Nanobody variants against a regulator of ribonuclease activity B domain-containing protein

The target was a regulator of ribonuclease activity B domain-containing protein: MILERFLRRRRAEPVPALVDDGTLVVVGSCFDPARADSAVVARMRAAGVAVEAGPFVMRHLVTLPDHDAVAEATRILAADGWAVTVVAADERPLRVRIARQQVLTGLEPARERTRMAGLAQRLGGDAEGYEVLARA

The starting nanobody, numbered sequentially along its chain, was: QLQLQESGPGLVKPSETLSLTCTVSGGSSIKSFLYSGWIRQPPGKGLEWIGHISVAGFPEYNPSLENRVTISVDTSKNQFSLKLSSVTAADTAVYYCARLGKFPRDIDHRGQGTLVTVSS

Backbone model:
């Protein structure tokens, strides 16, 4: 008996890594702490975003009280590939973006939102929410 | 250079839908906005964020209005729009369209505003 065709999976072509360099567009976001991350992903999918295919950049938005807090956040997050950028330095609290390429599957968005909230709070700031960015 | 101009009816009857369009001109494409948003100011009160939409079509709305509001973007016309259903006198306000900033609800640029009155 010839085996019937089992699950065939086309391998994705290699794509360049995404960098948060100002050329990406926001395809999802969450600034409501009561909204479930799975609901955000479901809304992205309903809008036609191929959430399983990627690549995506997750950009967390936090406020931190001063540059010492930013330096500490940068040191802590560098091991996991997070880029930390101050986007409004002439005001207090400092407005900070924390970004990296990331998958949207499983518990990844919720785990990282929880981590960012805990880190920001420990450093005297707040987590404001996140954006999901993709190539235009 | 960058100009945002609100347009639409200034008088809307109770229970009907308020509908506004923002036209973007003056050298910038709406595709370059992070967020395109709507805010309003009722008479004698502060600014109220209504919602925003990304160029890719992902919206977020003020939870108090979420059941009644729709924001849409049409990049081919360099426009975005607001529909607010089931209006009452409490929806009387000056409505502004805006390019929103790098942090949520920061206003980078806004239009001159248009008064919408809800009245019989």
């Amino acid at each position: 008996m010839i085996l019937e065709r089992f699950l065939r999976r086309r391998r994705a072509e290699p794509v360049p890594a995404l960098v948060d360099d100002g050329t990406l567009v926001v395809v999802g976001s969450c600034f409501d702490p009561a909204r479930a991350d799975s609901a955000v992903v479901a809304r992205m999918r309903a809008a036609g975003v191929a959430v399983e295919a990627g690549p995506f950049v997750m950009r967390h938005l936090v406020t931190l009280p001063d540059h010492d807090a930013v330096a500490e956040a940068t040191r802590i997050l560098a091991a996991d590939g997070w880029a930390v950028t101050v986007v409004a330095a002439d005001e207090r609290p400092l407005r900070v973006r924390i970004a990296r390429q990331q998958v949207l599957t499983g518990l990844e968005p919720a785990r990282e939102r929880t981590r960012m909230a805990g880190l920001a709070q420990r450093l005297g700031g707040d987590a404001e929410g996140y954006e999901v960015l993709a190539r235009a | 250079q960058l100009q945002l101009q609100e347009s639409g009816p200034g008088l809307v009857k109770p229970s009907e839908t308020l509908s506004l369009t923002c036209t973007v001109s003056g050298g910038s494409s709406i595709k370059s906005f992070l967020y395109s948003g709507w805010i309003r100011q009722p008479p004698g009160k502060g600014l109220e964020w209504i919602g925003h939409i990304s160029v890719a079509g992902f919206p977020e709305y003020n939870p108090s209005l979420e059941n009644r509001v729709t924001i849409s973007v049409d990049t081919s016309k360099n426009q975005f729009s607001l529909k607010l259903s089931s209006v009452t006198a409490a929806d009387t306000a000056v409505y502004y369209c805006a390019r929103l900033g790098k942090f949520p609800r920061d206003i980078d640029h806004r239009g001159q505003g248009t008064l919408v009155t809800v009245s019989s």

All structures and binding changes described here were predicted by computation, and none was measured.

In step 1, the CDR1 mutation Y35N ranked far lower than the starting design, which remained the running best. The tyrosine had rested against target V26 and E131 and hydrogen-bonded to the latter. With asparagine the binder could not be placed reliably, perhaps because the short amide lacked the ring's reach and surface.

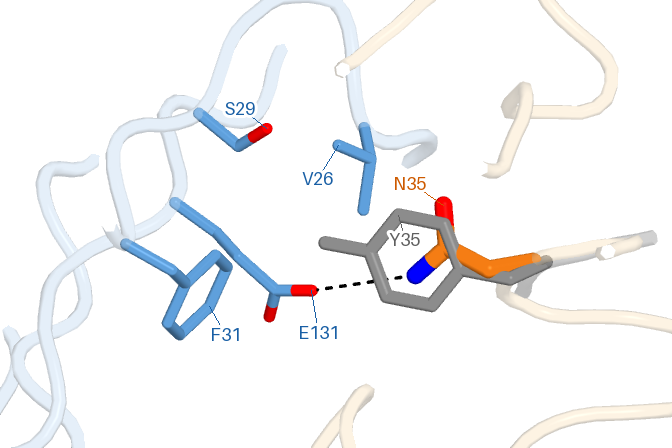
Y35N is shown near target V26 and E131, with the old side chain gray, the new one orange and target residues blue. In every panel, a dashed line is a polar contact in that particular model; the text counts only contacts that most of the models share.

Step 2 made F58W in CDR2, and the modelled interface improved. Phenylalanine had lain against target V27, G28, S29, R43 and M44. Tryptophan kept these contacts, reached target V40 in a helix and hydrogen-bonded to target S29. Its larger ring and NH donor probably outweighed the loss of a hydrogen bond from binder E60 to the target F31 backbone. F58W was carried forward.

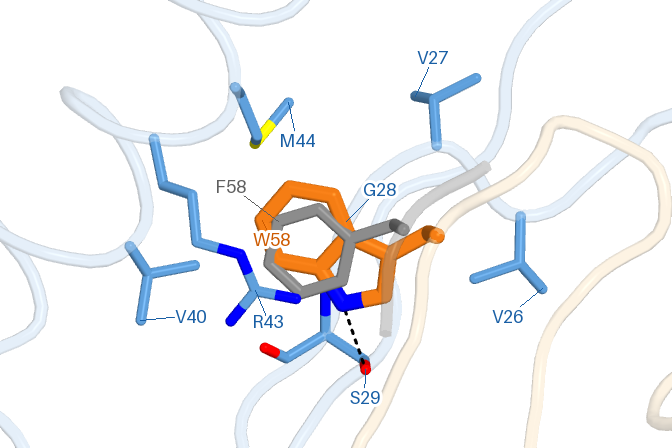
F58W is shown with target S29, V40, R43 and M44.

In step 3, A56G in CDR2 underperformed the running best in silico and was dropped. The alanine had touched target V25, whereas glycine made no lasting contact. Removing the methyl group may have both cost packing and loosened the loop.

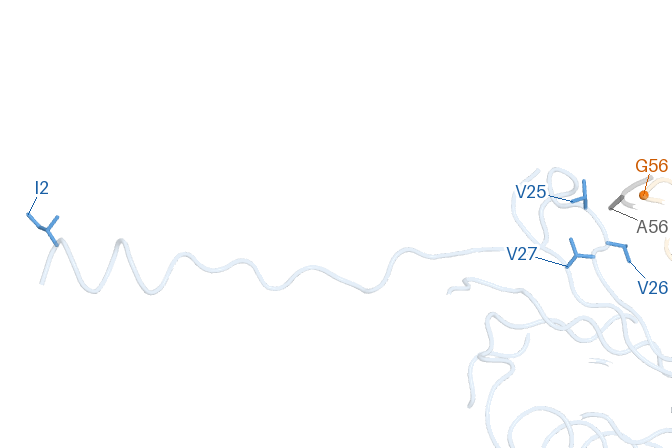
A56G is shown with target V25, V26 and V27.

Step 4, D106N in CDR3, was predicted to impair binding severely and was discarded. The aspartate had formed a salt bridge with target R95, and the variant had no dependable binding geometry. Asparagine is similar in size but neutral, which pointed to the charge as the important feature.

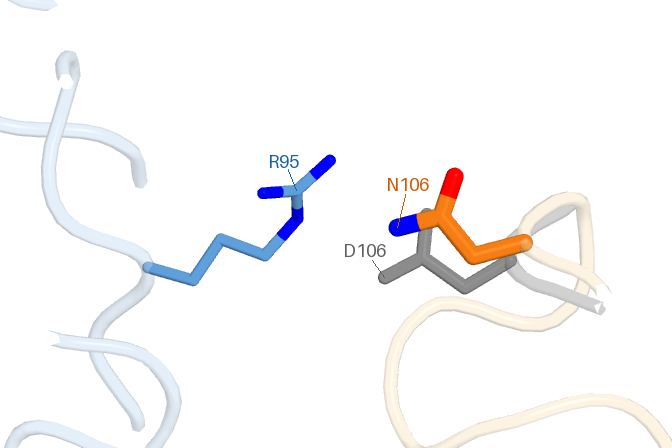
D106N, overlaid on the earlier design's pose, is shown with target R95.

Step 5 introduced Y35Q, which ranked far below the running best, so tyrosine stayed. The model could not settle on a bound arrangement. Glutamine is longer than asparagine, but a flexible amide apparently could not replace the ring against target V26 and E131.

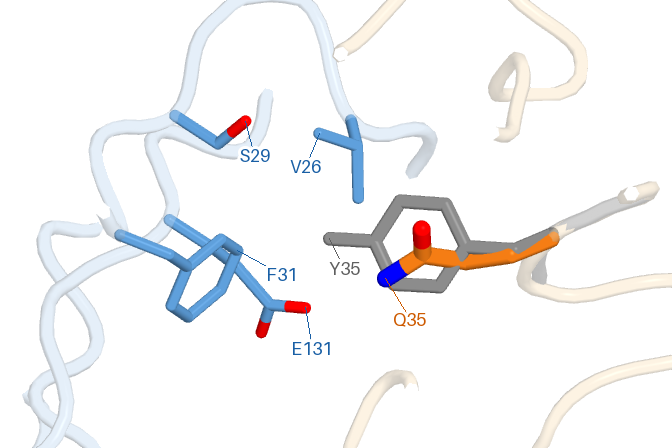
Y35Q, overlaid on the earlier design's pose, is shown with target V26 and E131.

In step 6, P59A in CDR2 ranked higher and joined W58 in the running best. Both residues hydrogen-bonded to target R43 through their backbone, so the local contacts did not explain the gain. Elsewhere, binder L34 gained contact with target V26 and binder E60 lost packing against target S29, suggesting that the binder settled differently without the rigid proline.

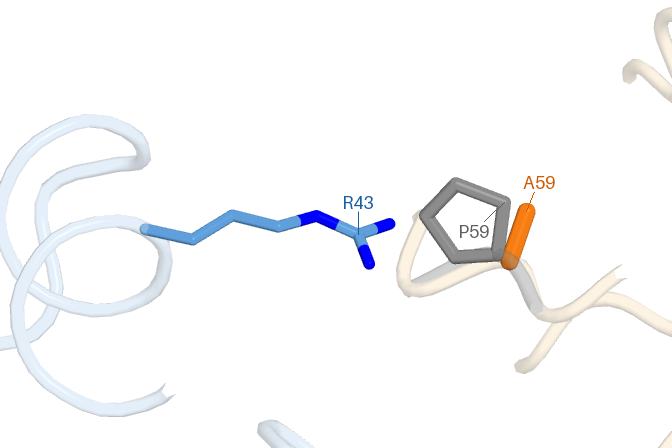
P59A is shown with target R43.

With W58L in step 7, the modelled interface deteriorated sharply, and tryptophan was retained. No trustworthy placement emerged. Leucine is hydrophobic too, but it probably covered too little of the surface between the target's V27 strand and V40 helix, and its side chain cannot hydrogen-bond to target S29.

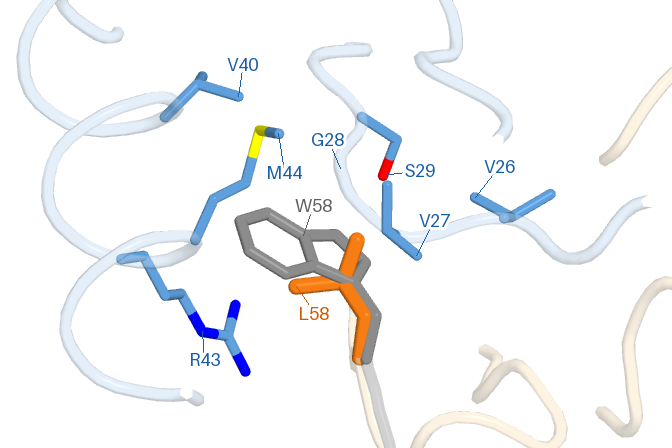
W58L is shown with target V27, S29, V40 and M44.

Step 8, S54D in CDR2, ranked far worse and was not kept. The serine had sat against target V26 and hydrogen-bonded to its backbone. The variant's position on the target was uncertain, but a larger, charged group would plausibly be hard to bury so close to that strand.

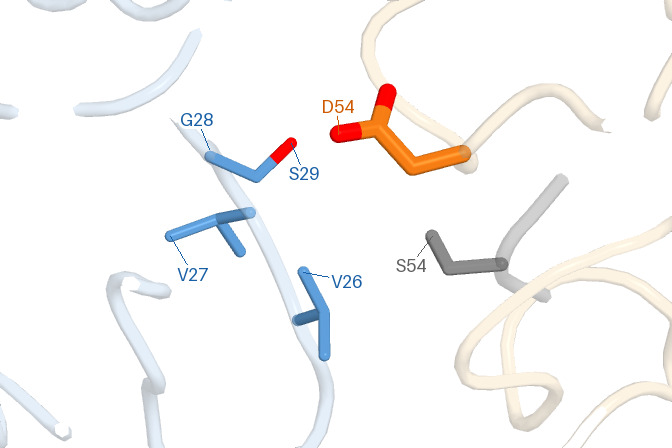
S54D is shown with target V26 through S29.

Step 9 combined F103W+P104Y in CDR3, and the pair outperformed the running best in silico. Like the phenylalanine, W103 contacted target L61, V62, R95, V96 and E128, but it exchanged target V87 for T63. Y104 kept the proline's partners, target F31 and L61. Larger aromatic rings may have covered this patch more fully, although neither mutation could be credited alone. Both were carried forward, despite the loss of a salt bridge between binder framework residue E66 and target R35.

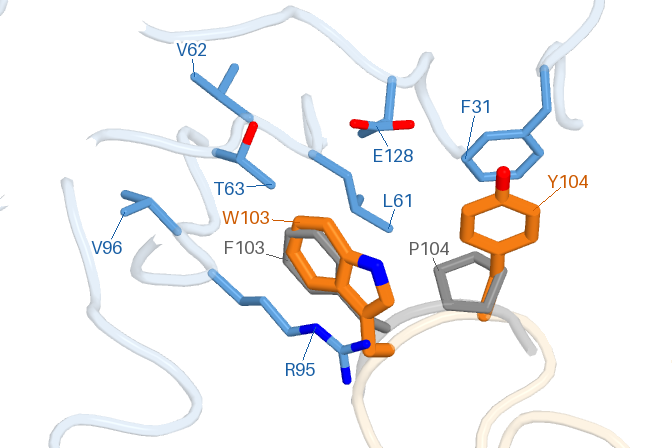
F103W+P104Y is shown with target F31, L61, T63 and R95.

In step 10, W58F+A59P ranked far lower, leaving the running best unchanged. Restoring these two starting residues removed the contact with target V40 and the hydrogen bond to target S29 at binder position 58, while position 59 kept its backbone bond to target R43. Binder K102 also lost target V87. Renewed contacts between binder E60 and target F31 evidently did not compensate.

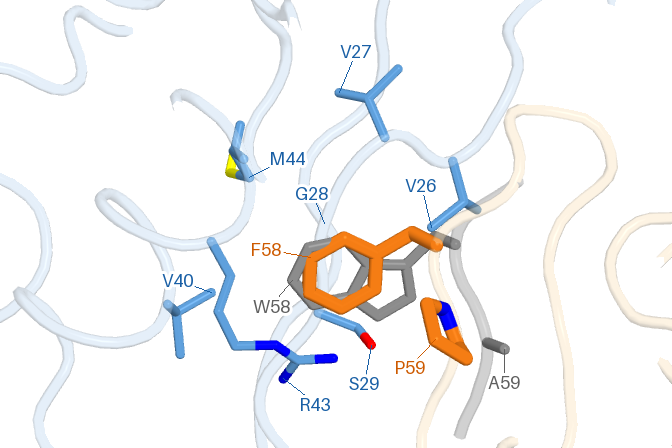
W58F+A59P is shown with target S29, V40 and R43.

Step 11 made W58F alone, which was predicted to impair binding and was set aside. Here phenylalanine touched all the same target residues as tryptophan, including V40, but lacked the hydrogen bond to S29, suggesting that this bond mattered. The drop was smaller than in step 10, implying that proline at binder position 59 had added a cost.

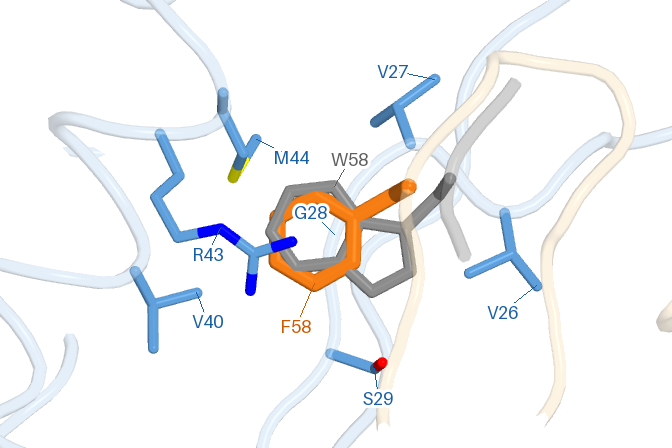
W58F is shown with target S29, V40, R43 and M44.

Step 12 paired CDR1 and CDR3 mutations in Y35R+K102E; the variant ranked worse, and neither was kept. Arginine formed a salt bridge with target E131 but gave up the tyrosine's packing, including that against target V26. Glutamate still touched target V87 but lost the lysine's packing and backbone hydrogen bond with target R97. Both new charges looked complementary to the target, yet both positions lost contacts, and their shares of the drop could not be separated.

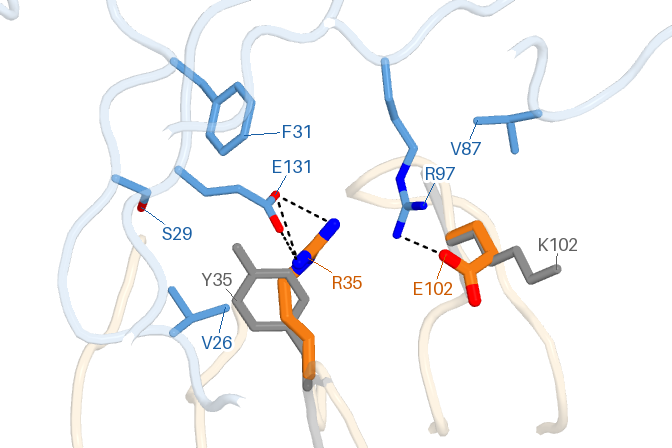
Y35R+K102E is shown with target V26, V87, R97 and E131.

After S54P in step 13, the modelled interface deteriorated greatly, so serine stayed. Proline still touched target V26 but, having no donor, lost the hydrogen bond to its backbone. The disturbance seemed to spread along CDR2: binder V55 lost target V25, and binder W58 lost both its contact with target V27 and its bond to target S29.

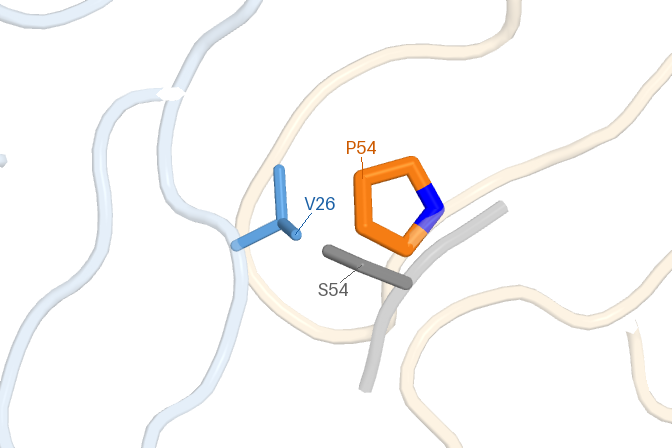
S54P is shown with target V26.

In step 14, Y104F ranked about level with the running best, which kept its tyrosine. Phenylalanine preserved the contacts with target F31 and L61 and added target E128, while binder W103 lost target T63. The hydroxyl therefore appeared dispensable here.

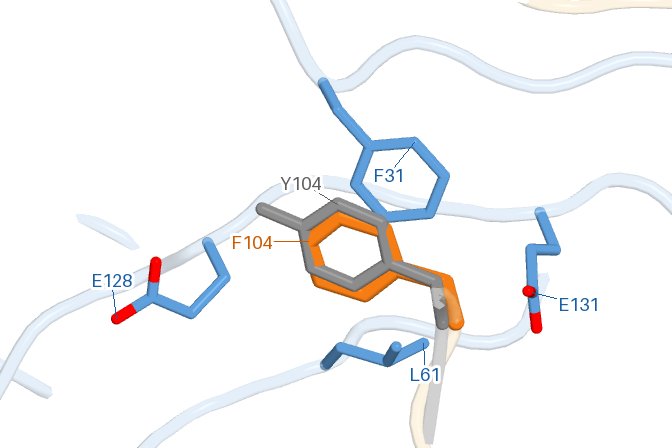
Y104F is shown with target F31, L61 and E128.

Step 15 applied Y35N to the current running best; it underperformed in silico and was dropped. Asparagine only grazed target V26 and E131, without the tyrosine's hydrogen bond, and binder W103 lost target T63 and E128. The penalty was milder than in step 1, possibly because the mutations accumulated since then helped hold the binder in place.

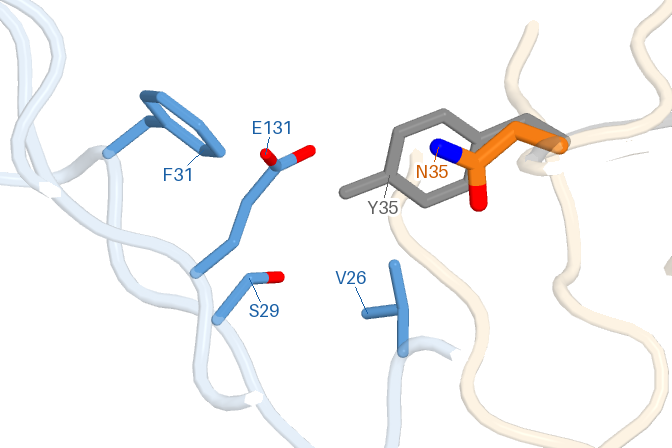
Y35N is shown with target V26, S29, F31 and E131.

In step 16, Y35L ranked lower and was not adopted. Leucine maintained packing against target V26 but lost all contact with target E131, and binder W103 lost target E128. A purely hydrophobic side chain seemed to do only part of the tyrosine's job.

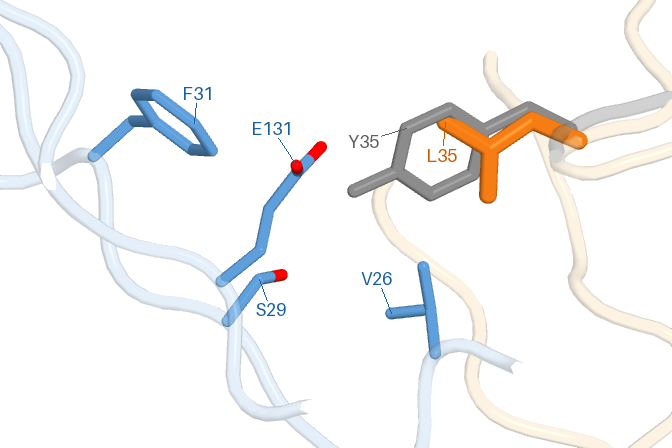
Y35L is shown with target V26 and E131.

Step 17, S54L, was predicted to impair binding greatly, and the running best stood. Leucine touched target V26 without bonding to its backbone, while binder Y35 lost target V26 and binder V55 lost target V25. Together with aspartate and proline, this suggested a tight site suited to a small hydrogen-bond donor.

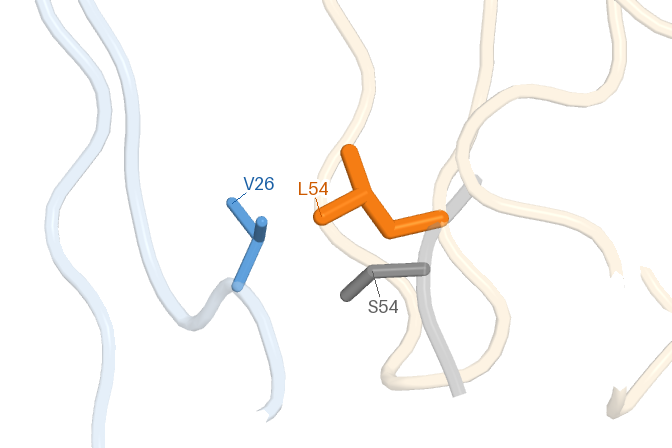
S54L is shown with target V26.

The best design overall carried F58W+P59A+F103W+P104Y and ranked far higher than the start, with a confidently predicted interface: QLQLQESGPGLVKPSETLSLTCTVSGGSSIKSFLYSGWIRQPPGKGLEWIGHISVAGWAEYNPSLENRVTISVDTSKNQFSLKLSSVTAADTAVYYCARLGKWYRDIDHRGQGTLVTVSS

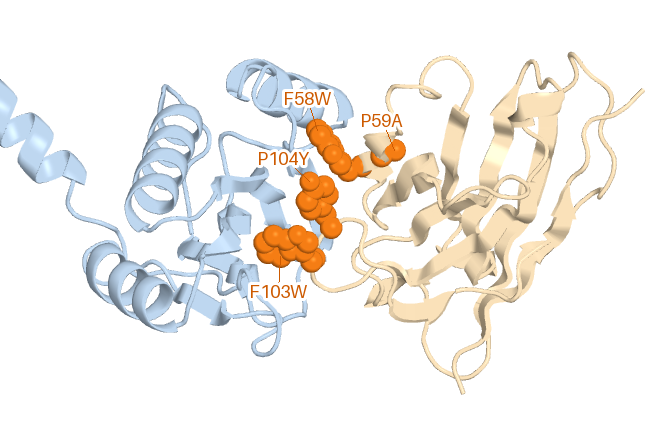
The whole final complex is shown with the target pale blue, the binder pale orange and the side chains that differ from the start as orange spheres.

Along the target strand from V25 to S29, the predictions favored a binder with a small donor, S54, bonded to the target backbone, and a large aromatic, W58, that packed between strand and helix while bonding to target S29. Alanine was preferred to glycine at binder position 56 and to proline at 59. Binder position 35 did best with tyrosine, which both packed against target V26 and hydrogen-bonded to target E131.

In CDR3, the predictions favored W103 together with tyrosine or phenylalanine at 104 over the patch around target L61, and a negative charge at binder position 106 facing target R95. Binder K102 contacted target V87 and R97 but was never varied alone. The changes to avoid were bulk, charge or proline at binder position 54, smaller side chains at 58, loss of the ring at 35 and loss of the charge at 106.